The starting design is a minibinder of 81 residues directed at a YbdD/YjiX family protein from Roseobacteraceae.

Target sequence: MASGPISSACMASDRRARSRALCGCIQAAADQTLSRSEQRRAVAFYKDPHSAQEIRQSDRERDERFWKAYRAYGDRAERLCR

Starting binder sequence: MKNKVTNFKFEKIGPMLYAADFEVDGKKIPLVFLDNLESPEEVVEYSNADKKNKEEAKKILKKLGKKEVEKLFKRIMKEIQ

Predicted complex (target, then binder):
């Protein structure tokens, strides 16, 4: 199982689809698509999903760049971890 | 039309992370949540983009009523599966 901040946050949450296999897989996808700092920003979403909406709606260039990277991560994870 | 959910949109935005965007009384209410949303009460709690909008959204959803919030919750849960 891939190990890192994404998989740790995933395993700590109480989710319907939670599993070691899924949490490891989405961490592997993050390792392929997100920098370490971007992974740390993404971890906040599993602690407070509201913070994702703040970035999703933001017009700041830094937030738009991050959101583009995060969406690419999500697409990769969907293909890799279906 | 009033006191009813309209313009409902649903999207998976990341692993186990979802967004439901809808309107009540002309107000846009974004709801971003993990796939572990367990109750209609959490729909009320998680609806907003920031602290200010969170309190306004809570008031609007409370006026919508428990039965309509339960319908919204069931709709969201159907979309997740």
């Amino acid at each position: 199982m891939a190990s890192g901040p994404i998989s740790s946050a995933c395993m700590a949450s109480d989710r319907r689809a939670r599993s070691r296999a899924l949490c490891g897989c989405i961490q592997a996808a993050a390792d392929q698509t997100l920098s370490r700092s971007e992974q740390r920003r993404a971890v906040a979403f599993y602690k407070d999903p509201h913070s994702a909406q703040e970035i999703r709606q933001s017009d700041r260039e830094r937030d738009e760049r991050f959101w583009k990277a995060y969406r690419a991560y999500g697409d990769r994870a969907e293909r890799l971890c279906r | 039309m009033k006191n009813k959910v309209t313009n409902f949109k649903f999207e998976k935005i990341g692993p186990m992370l979802y967004a439901a965007d809808f309107e009540v009384d002309g107000k846009k209410i974004p709801l971003v949540f993990l796939d572990n949303l367990e109750s209609p009460e959490e729909v009320v709690e998680y609806s907003n983009a920031d602290k200010k909008n969170k309190e306004e959204a809570k008031k609007i959803l409370k006026k919508l009523g428990k039965k309509e919030v339960e319908k919204l919750f069931k709709r969201i849960m159907k979309e997740i599966q």

The binder lays its strands against a largely helical surface. Its I13 rests on target W67, while P15, M16 and L17, at the turn between the first two strands, meet a patch rich in aromatic residues. Binder V32 and L34 cover target P49, binder E11 and D21 pair with target arginines, and the loop at binder positions 48 to 50 hydrogen-bonds to target H50. All structures and binding effects here are model predictions, and experiments might show otherwise.

## Variant 1: I13L/Y46Q

Once I13L/Y46Q is made, the predicted interaction with the target is strengthened. In the first strand, leucine keeps isoleucine's packing on target W67 and backbone hydrogen bond to R71, and adds packing against R71. Binder P15 also reaches target A77. Position 46, in the binder's first helix, has no steady contact before or after. Leucine's shape may suit the site better, but the mutations are not separated. Both pass into the parent sequence.

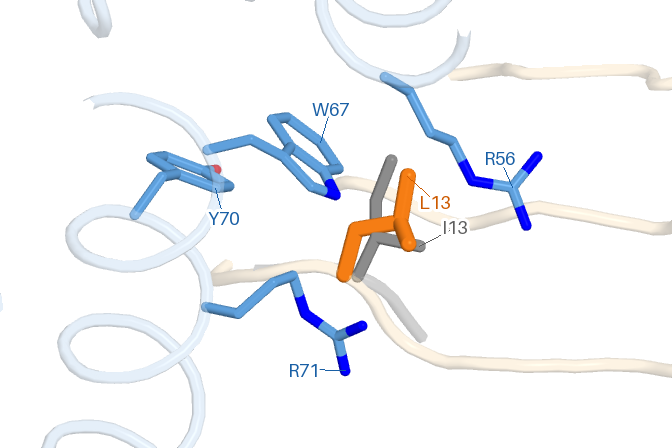
I13L near target R56, W67, Y70 and R71, with the old side chain gray, the new one orange and target residues blue. The close-ups each come from a single predicted structure, whose polar contacts are dashed; the text goes by what most predictions agree on, which may be fewer bonds.

## Variant 2: G14F

Set against the parent sequence, G14F is predicted to be a much weaker binder. Binder G14 only grazes target Y70 and G74, and with phenylalanine the complex cannot be placed reliably. A ring probably finds no room so close to the target helix. The glycine stays.

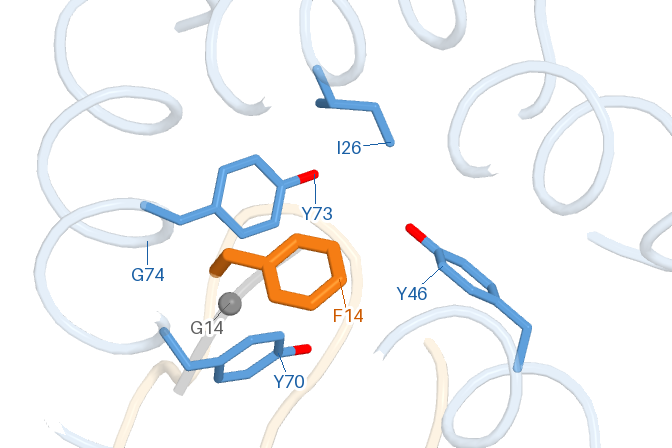
G14F beside target Y70, Y73 and G74.

## Variant 3: L17K

Introducing L17K sharply decreases the computed affinity. The leucine, in the binder's second strand, lies against target F45, P49 and Y70; the lysine variant has no dependable docked arrangement. The likely cost is burying a charge among nonpolar rings. L17 is retained.

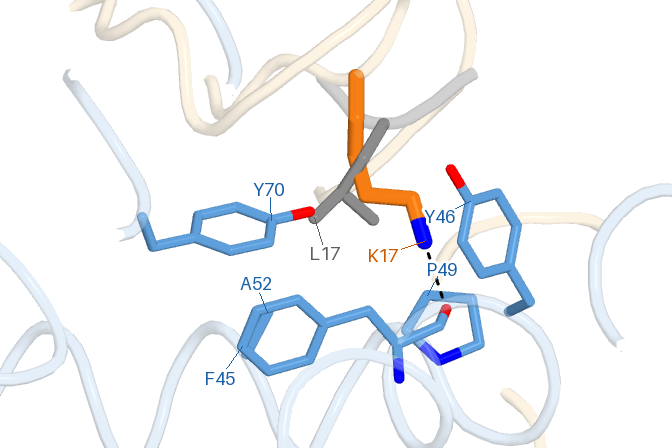
L17K among target F45, P49 and Y70.

## Variant 4: V32D/A49W

The V32D/A49W variant is expected to bind less strongly. In the third strand, aspartate gives up valine's packing on target P49, hydrogen-bonds to the Q53 backbone and pairs with R56, which binder E11 releases. Tryptophan at loop position 49 packs on target H50 and hydrogen-bonds to Q53, both of which alanine scarcely reached. The new contacts evidently fail to compensate, though neither mutation can be blamed alone. Both are dropped.

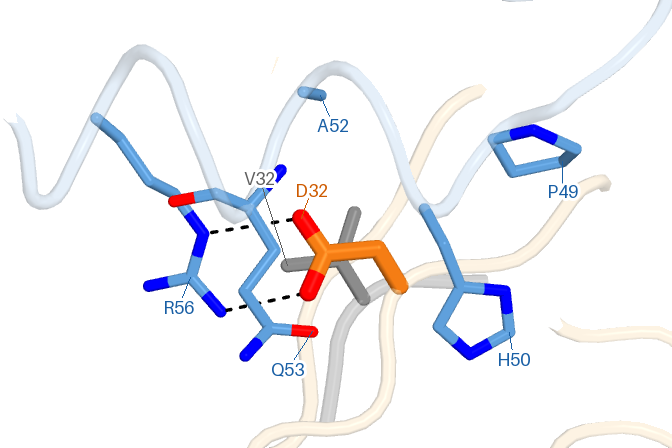
V32D with target P49, Q53 and R56.

## Variant 5: A49K

Predicted affinity following A49K turns out higher. Lysine packs on target H50, presumably through the hydrocarbon stretch that alanine lacks. Binder Q46 now packs on target P49 and forms a backbone-to-backbone hydrogen bond with H50, and binder M16 touches target C10. The benefit may therefore include a better seating of the neighbouring helix. A49K joins the parent sequence.

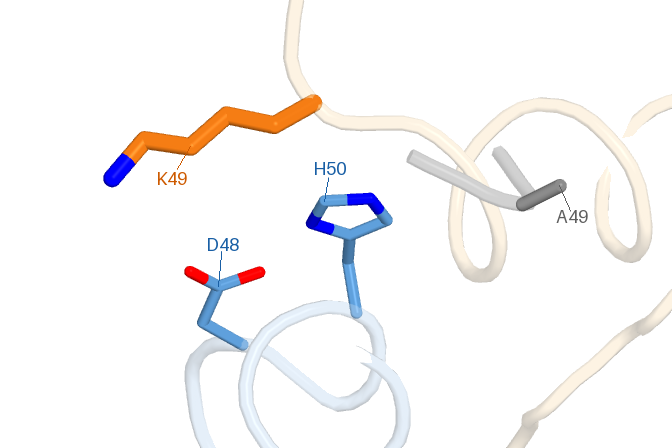
A49K near target D48 and H50, with the old binder laid onto the new pose.

## Variant 6: M16L/L37V

With M16L/L37V in place, the modelled interaction is strengthened. At loop position 16, leucine keeps methionine's contact with target Y46 and exchanges C10 for R18. A branched, less flexible side chain may fit well between a tyrosine ring and an arginine's aliphatic stem. Loop position 37 has no steady contact with either residue, yet an indirect contribution cannot be excluded. Both mutations are carried forward.

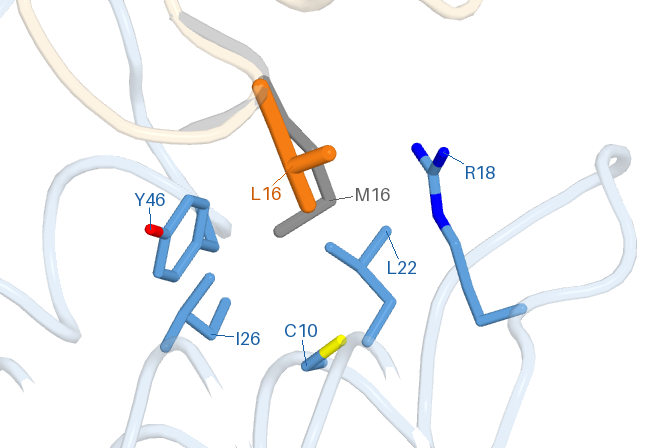
M16L among target C10, R18 and Y46.

## Variant 7: V32I

Compared with the parent sequence, V32I is a weaker binder in the prediction. Isoleucine keeps target Q53 but contacts A52 in place of P49. Binder L17 also loses target P49, and binder P30 loses Q53. A single added methylene seems enough to disturb the neighbours' fit, so valine remains.

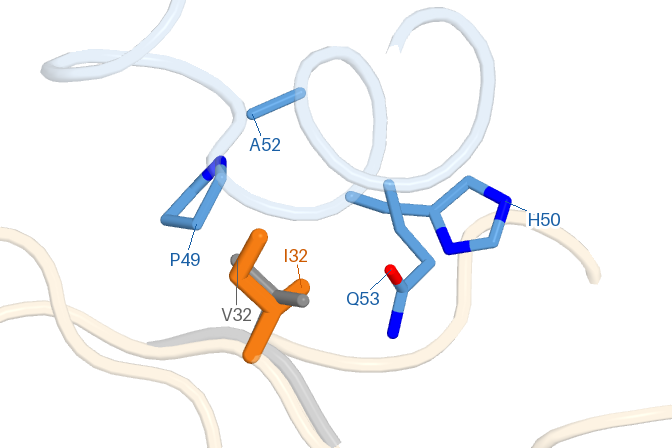
V32I against target P49, A52 and Q53.

## Variant 8: E42P

Introducing E42P greatly lowers the predicted affinity. Neither residue makes steady contact with the target, but binder L16 loses its packing on target R18, and binder D35 its salt bridge to the same arginine. Position 42 lies in the first helix, where proline, lacking an amide hydrogen, could distort the backbone and shift nearby loops. The mutation is discarded.

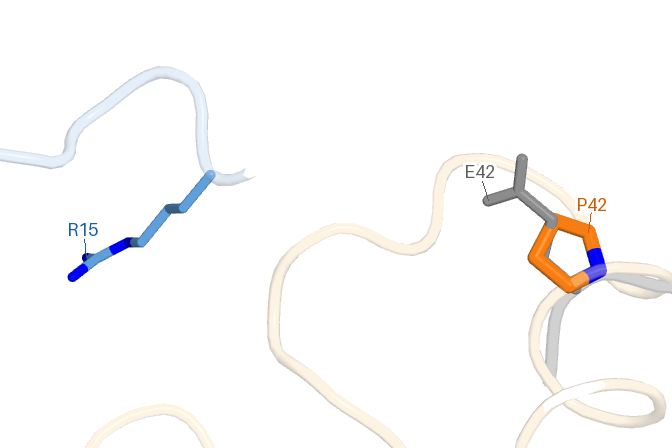
E42P with target R15.

## Variant 9: N48G/E79K

The N48G/E79K variant probably binds less strongly, according to the model. Loop position 48 only brushes target H50 with either residue, and position 79, in the binder's third helix, makes no steady contact. The contacts do not explain the decline, although glycine could loosen the loop. The parent sequence is unchanged.

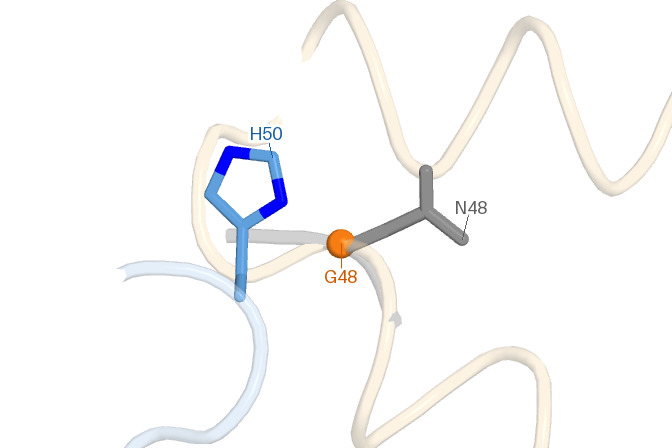
N48G beside target H50.

## Variant 10: Q46H/K49A

Computed affinity following Q46H/K49A is far lower. Binder H46 retains glutamine's packing on target P49 and backbone bond to H50, and binder A49 still touches H50. The only contact lost is between binder P15 and target A77, which hardly accounts for so large a fall. Removing the lysine reverses an earlier gain, but the histidine may also matter. Q46 and K49 stay.

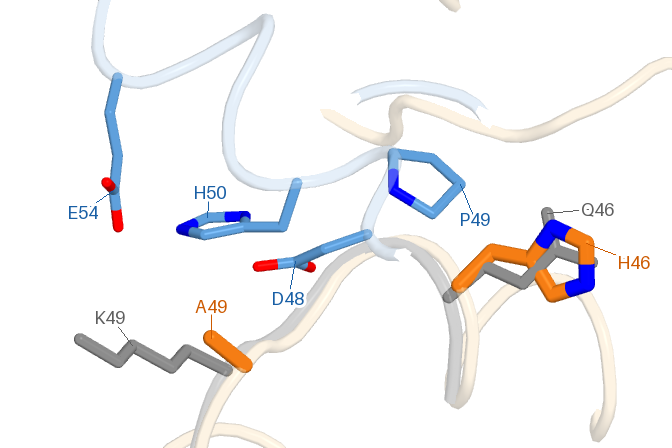
Q46H/K49A near target D48, P49, H50 and E54.

## Variant 11: E11I/L16K

Once E11I/L16K is made, the predicted interaction is undermined. Isoleucine in the first strand cannot keep glutamate's salt bridges to target R56 and R71. Binder K16 leaves target R18 and Y46 for C10 and L22, perhaps repelled by the arginine. Binder N36 and E38 gain contacts with target S13 and R15, but binder P15, P30 and D35 lose theirs with target A77, Q53 and R18, respectively. Either mutation could be costly, and neither is kept.

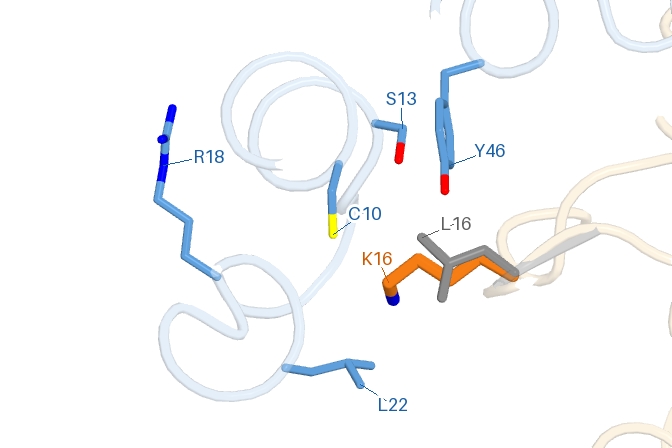
L16K among target C10, R18, L22 and Y46.

## Variant 12: V32E

Relative to the parent sequence, V32E is modelled as a far weaker binder. Glutamate still packs on target P49 and Q53, and adds packing and a hydrogen bond with H50. Binder K12 and L16 also gain packing. More contact is not necessarily better contact: stripping water from a carboxylate may cost more than these interactions return. Valine is kept, and the aspartate, isoleucine and glutamate variants together suggest a site that favors a compact nonpolar group.

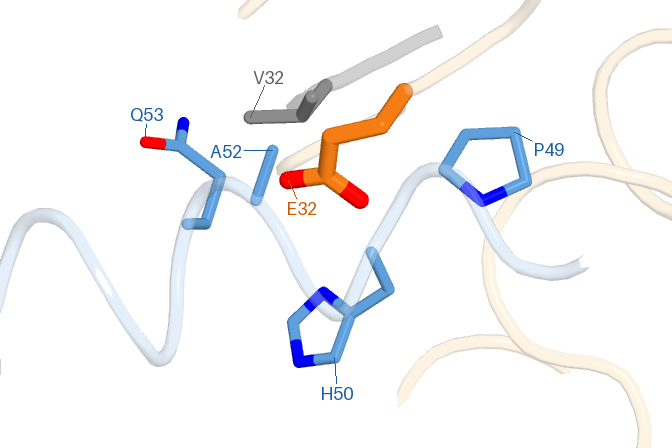
V32E against target P49, H50 and Q53.

## Variant 13: L13Y/P15R

Introducing L13Y/P15R decreases the expected affinity. Tyrosine packs on target W67, Y70 and R71 but lacks leucine's backbone bond to R71. Arginine abandons proline's packing on target I26, Y73 and A77 and its backbone bond to Y46, instead touching L22, pairing with E78 and bonding to the C81 backbone. Binder K12 loses its salt bridge to target E78. Trading a close-fitting turn for flexible polar contacts is a plausible cause, though tyrosine may share responsibility. Both mutations are set aside.

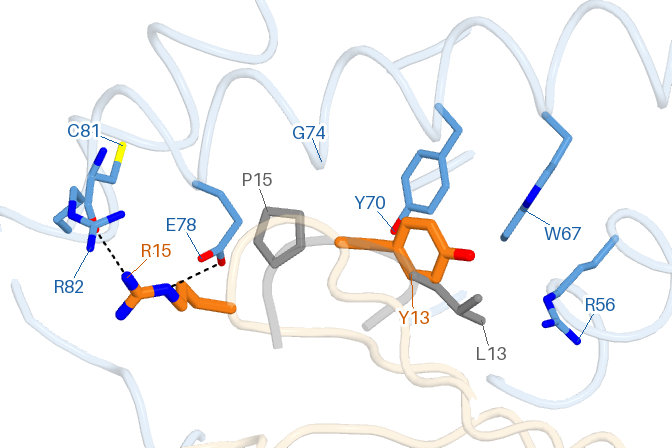
L13Y/P15R with target W67, Y70, E78 and C81.

## Variant 14: E79K

The E79K variant is predicted to bind about as strongly as the parent sequence. Neither side chain engages the target, so the charge reversal appears to matter little. This points to N48G as the likelier source of the decline in variant 9. E79K is not adopted.

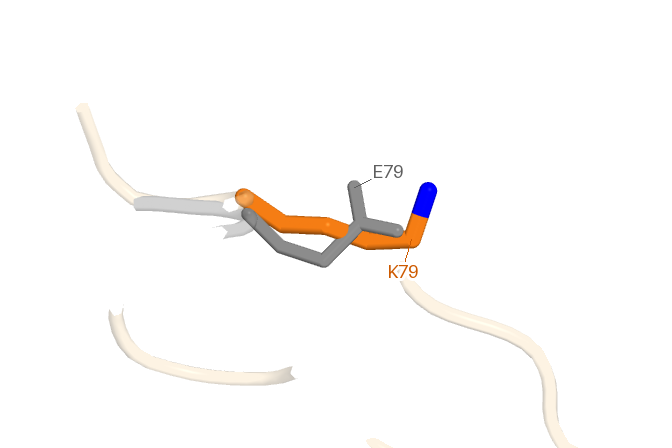
E79K, with no target residue close enough to be drawn.

## Variant 15: G14K/L16K

Modelled affinity following G14K/L16K turns out much lower. Where glycine hardly touched, binder K14 packs on target G74 and E78, pairs with D75 and makes a backbone bond to Y70. Its neighbours suffer: binder K12 loses its salt bridge to target E78, and L13 its backbone bond to R71. Binder K16 again leaves target R18 and Y46. As with G14F, a side chain at position 14 may displace the strand, although L16K confounds the comparison. Neither mutation is retained.

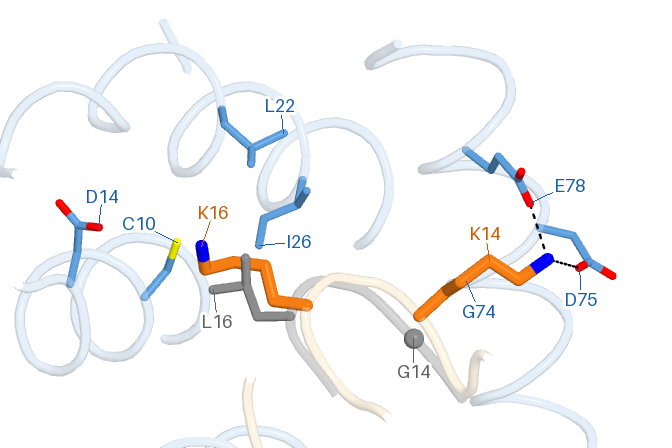
G14K/L16K near target C10, L22, G74, D75 and E78.

## Variant 16: F33Y/S47L

With F33Y/S47L, the computed interaction is severely undermined. Position 33, in the third strand, only skims target P49 with either ring, and leucine at the helical position 47 loses serine's faint contact with target H50. Binder Q46 detaches from target P49 and H50, and binder D35 from R18. One or both mutations may alter the binder's internal packing and so move these residues. Both are rejected.

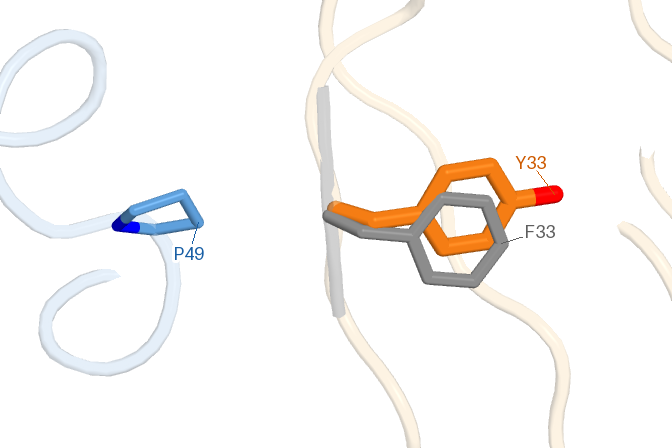
F33Y beside target P49.

## What the target wants

The best design is the parent sequence established by variant 6. It carries I13L/M16L/L37V/Y46Q/A49K, has a confidently modelled interface and is predicted to bind far better than the starting design.

Final binder sequence: MKNKVTNFKFEKLGPLLYAADFEVDGKKIPLVFLDNVESPEEVVEQSNKDKKNKEEAKKILKKLGKKEVEKLFKRIMKEIQ

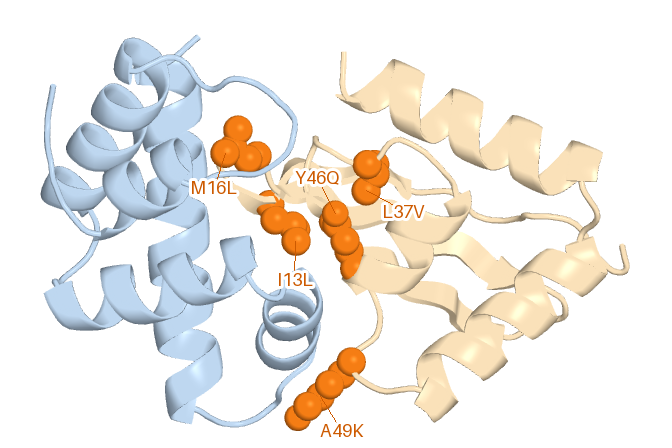
The final complex, with the target pale blue, the binder pale orange and side chains that differ from the start as orange spheres.

The predictions favor a closely fitted nonpolar centre. Binder L13 lies on target W67, binder P15 on target I26, Y73 and A77, binder L16 on target R18 and Y46, and binder L17 on target F45, P49 and Y70. Glycine at binder position 14 appears to permit this close approach. Binder V32 and L34 complete the cover over target P49, with valine preferred at position 32 over even isoleucine.

Around this centre, the favored design matches charges: binder E11 and D21 face target R56, E11 also meets R71, binder D35 meets R18, and binder K12 meets E78. Target H50 is served by the backbone of binder Q46 and the long side chain of binder K49.

The predictions argue against bulk at binder position 14, charge at 17 or 32, and proline at 42. Less certainly, because the evidence comes from paired mutations, they disfavor lysine at 16, glycine at 48 and the F33Y/S47L combination. Added polar contacts offer little when they displace the packing and backbone hydrogen bonds already in place.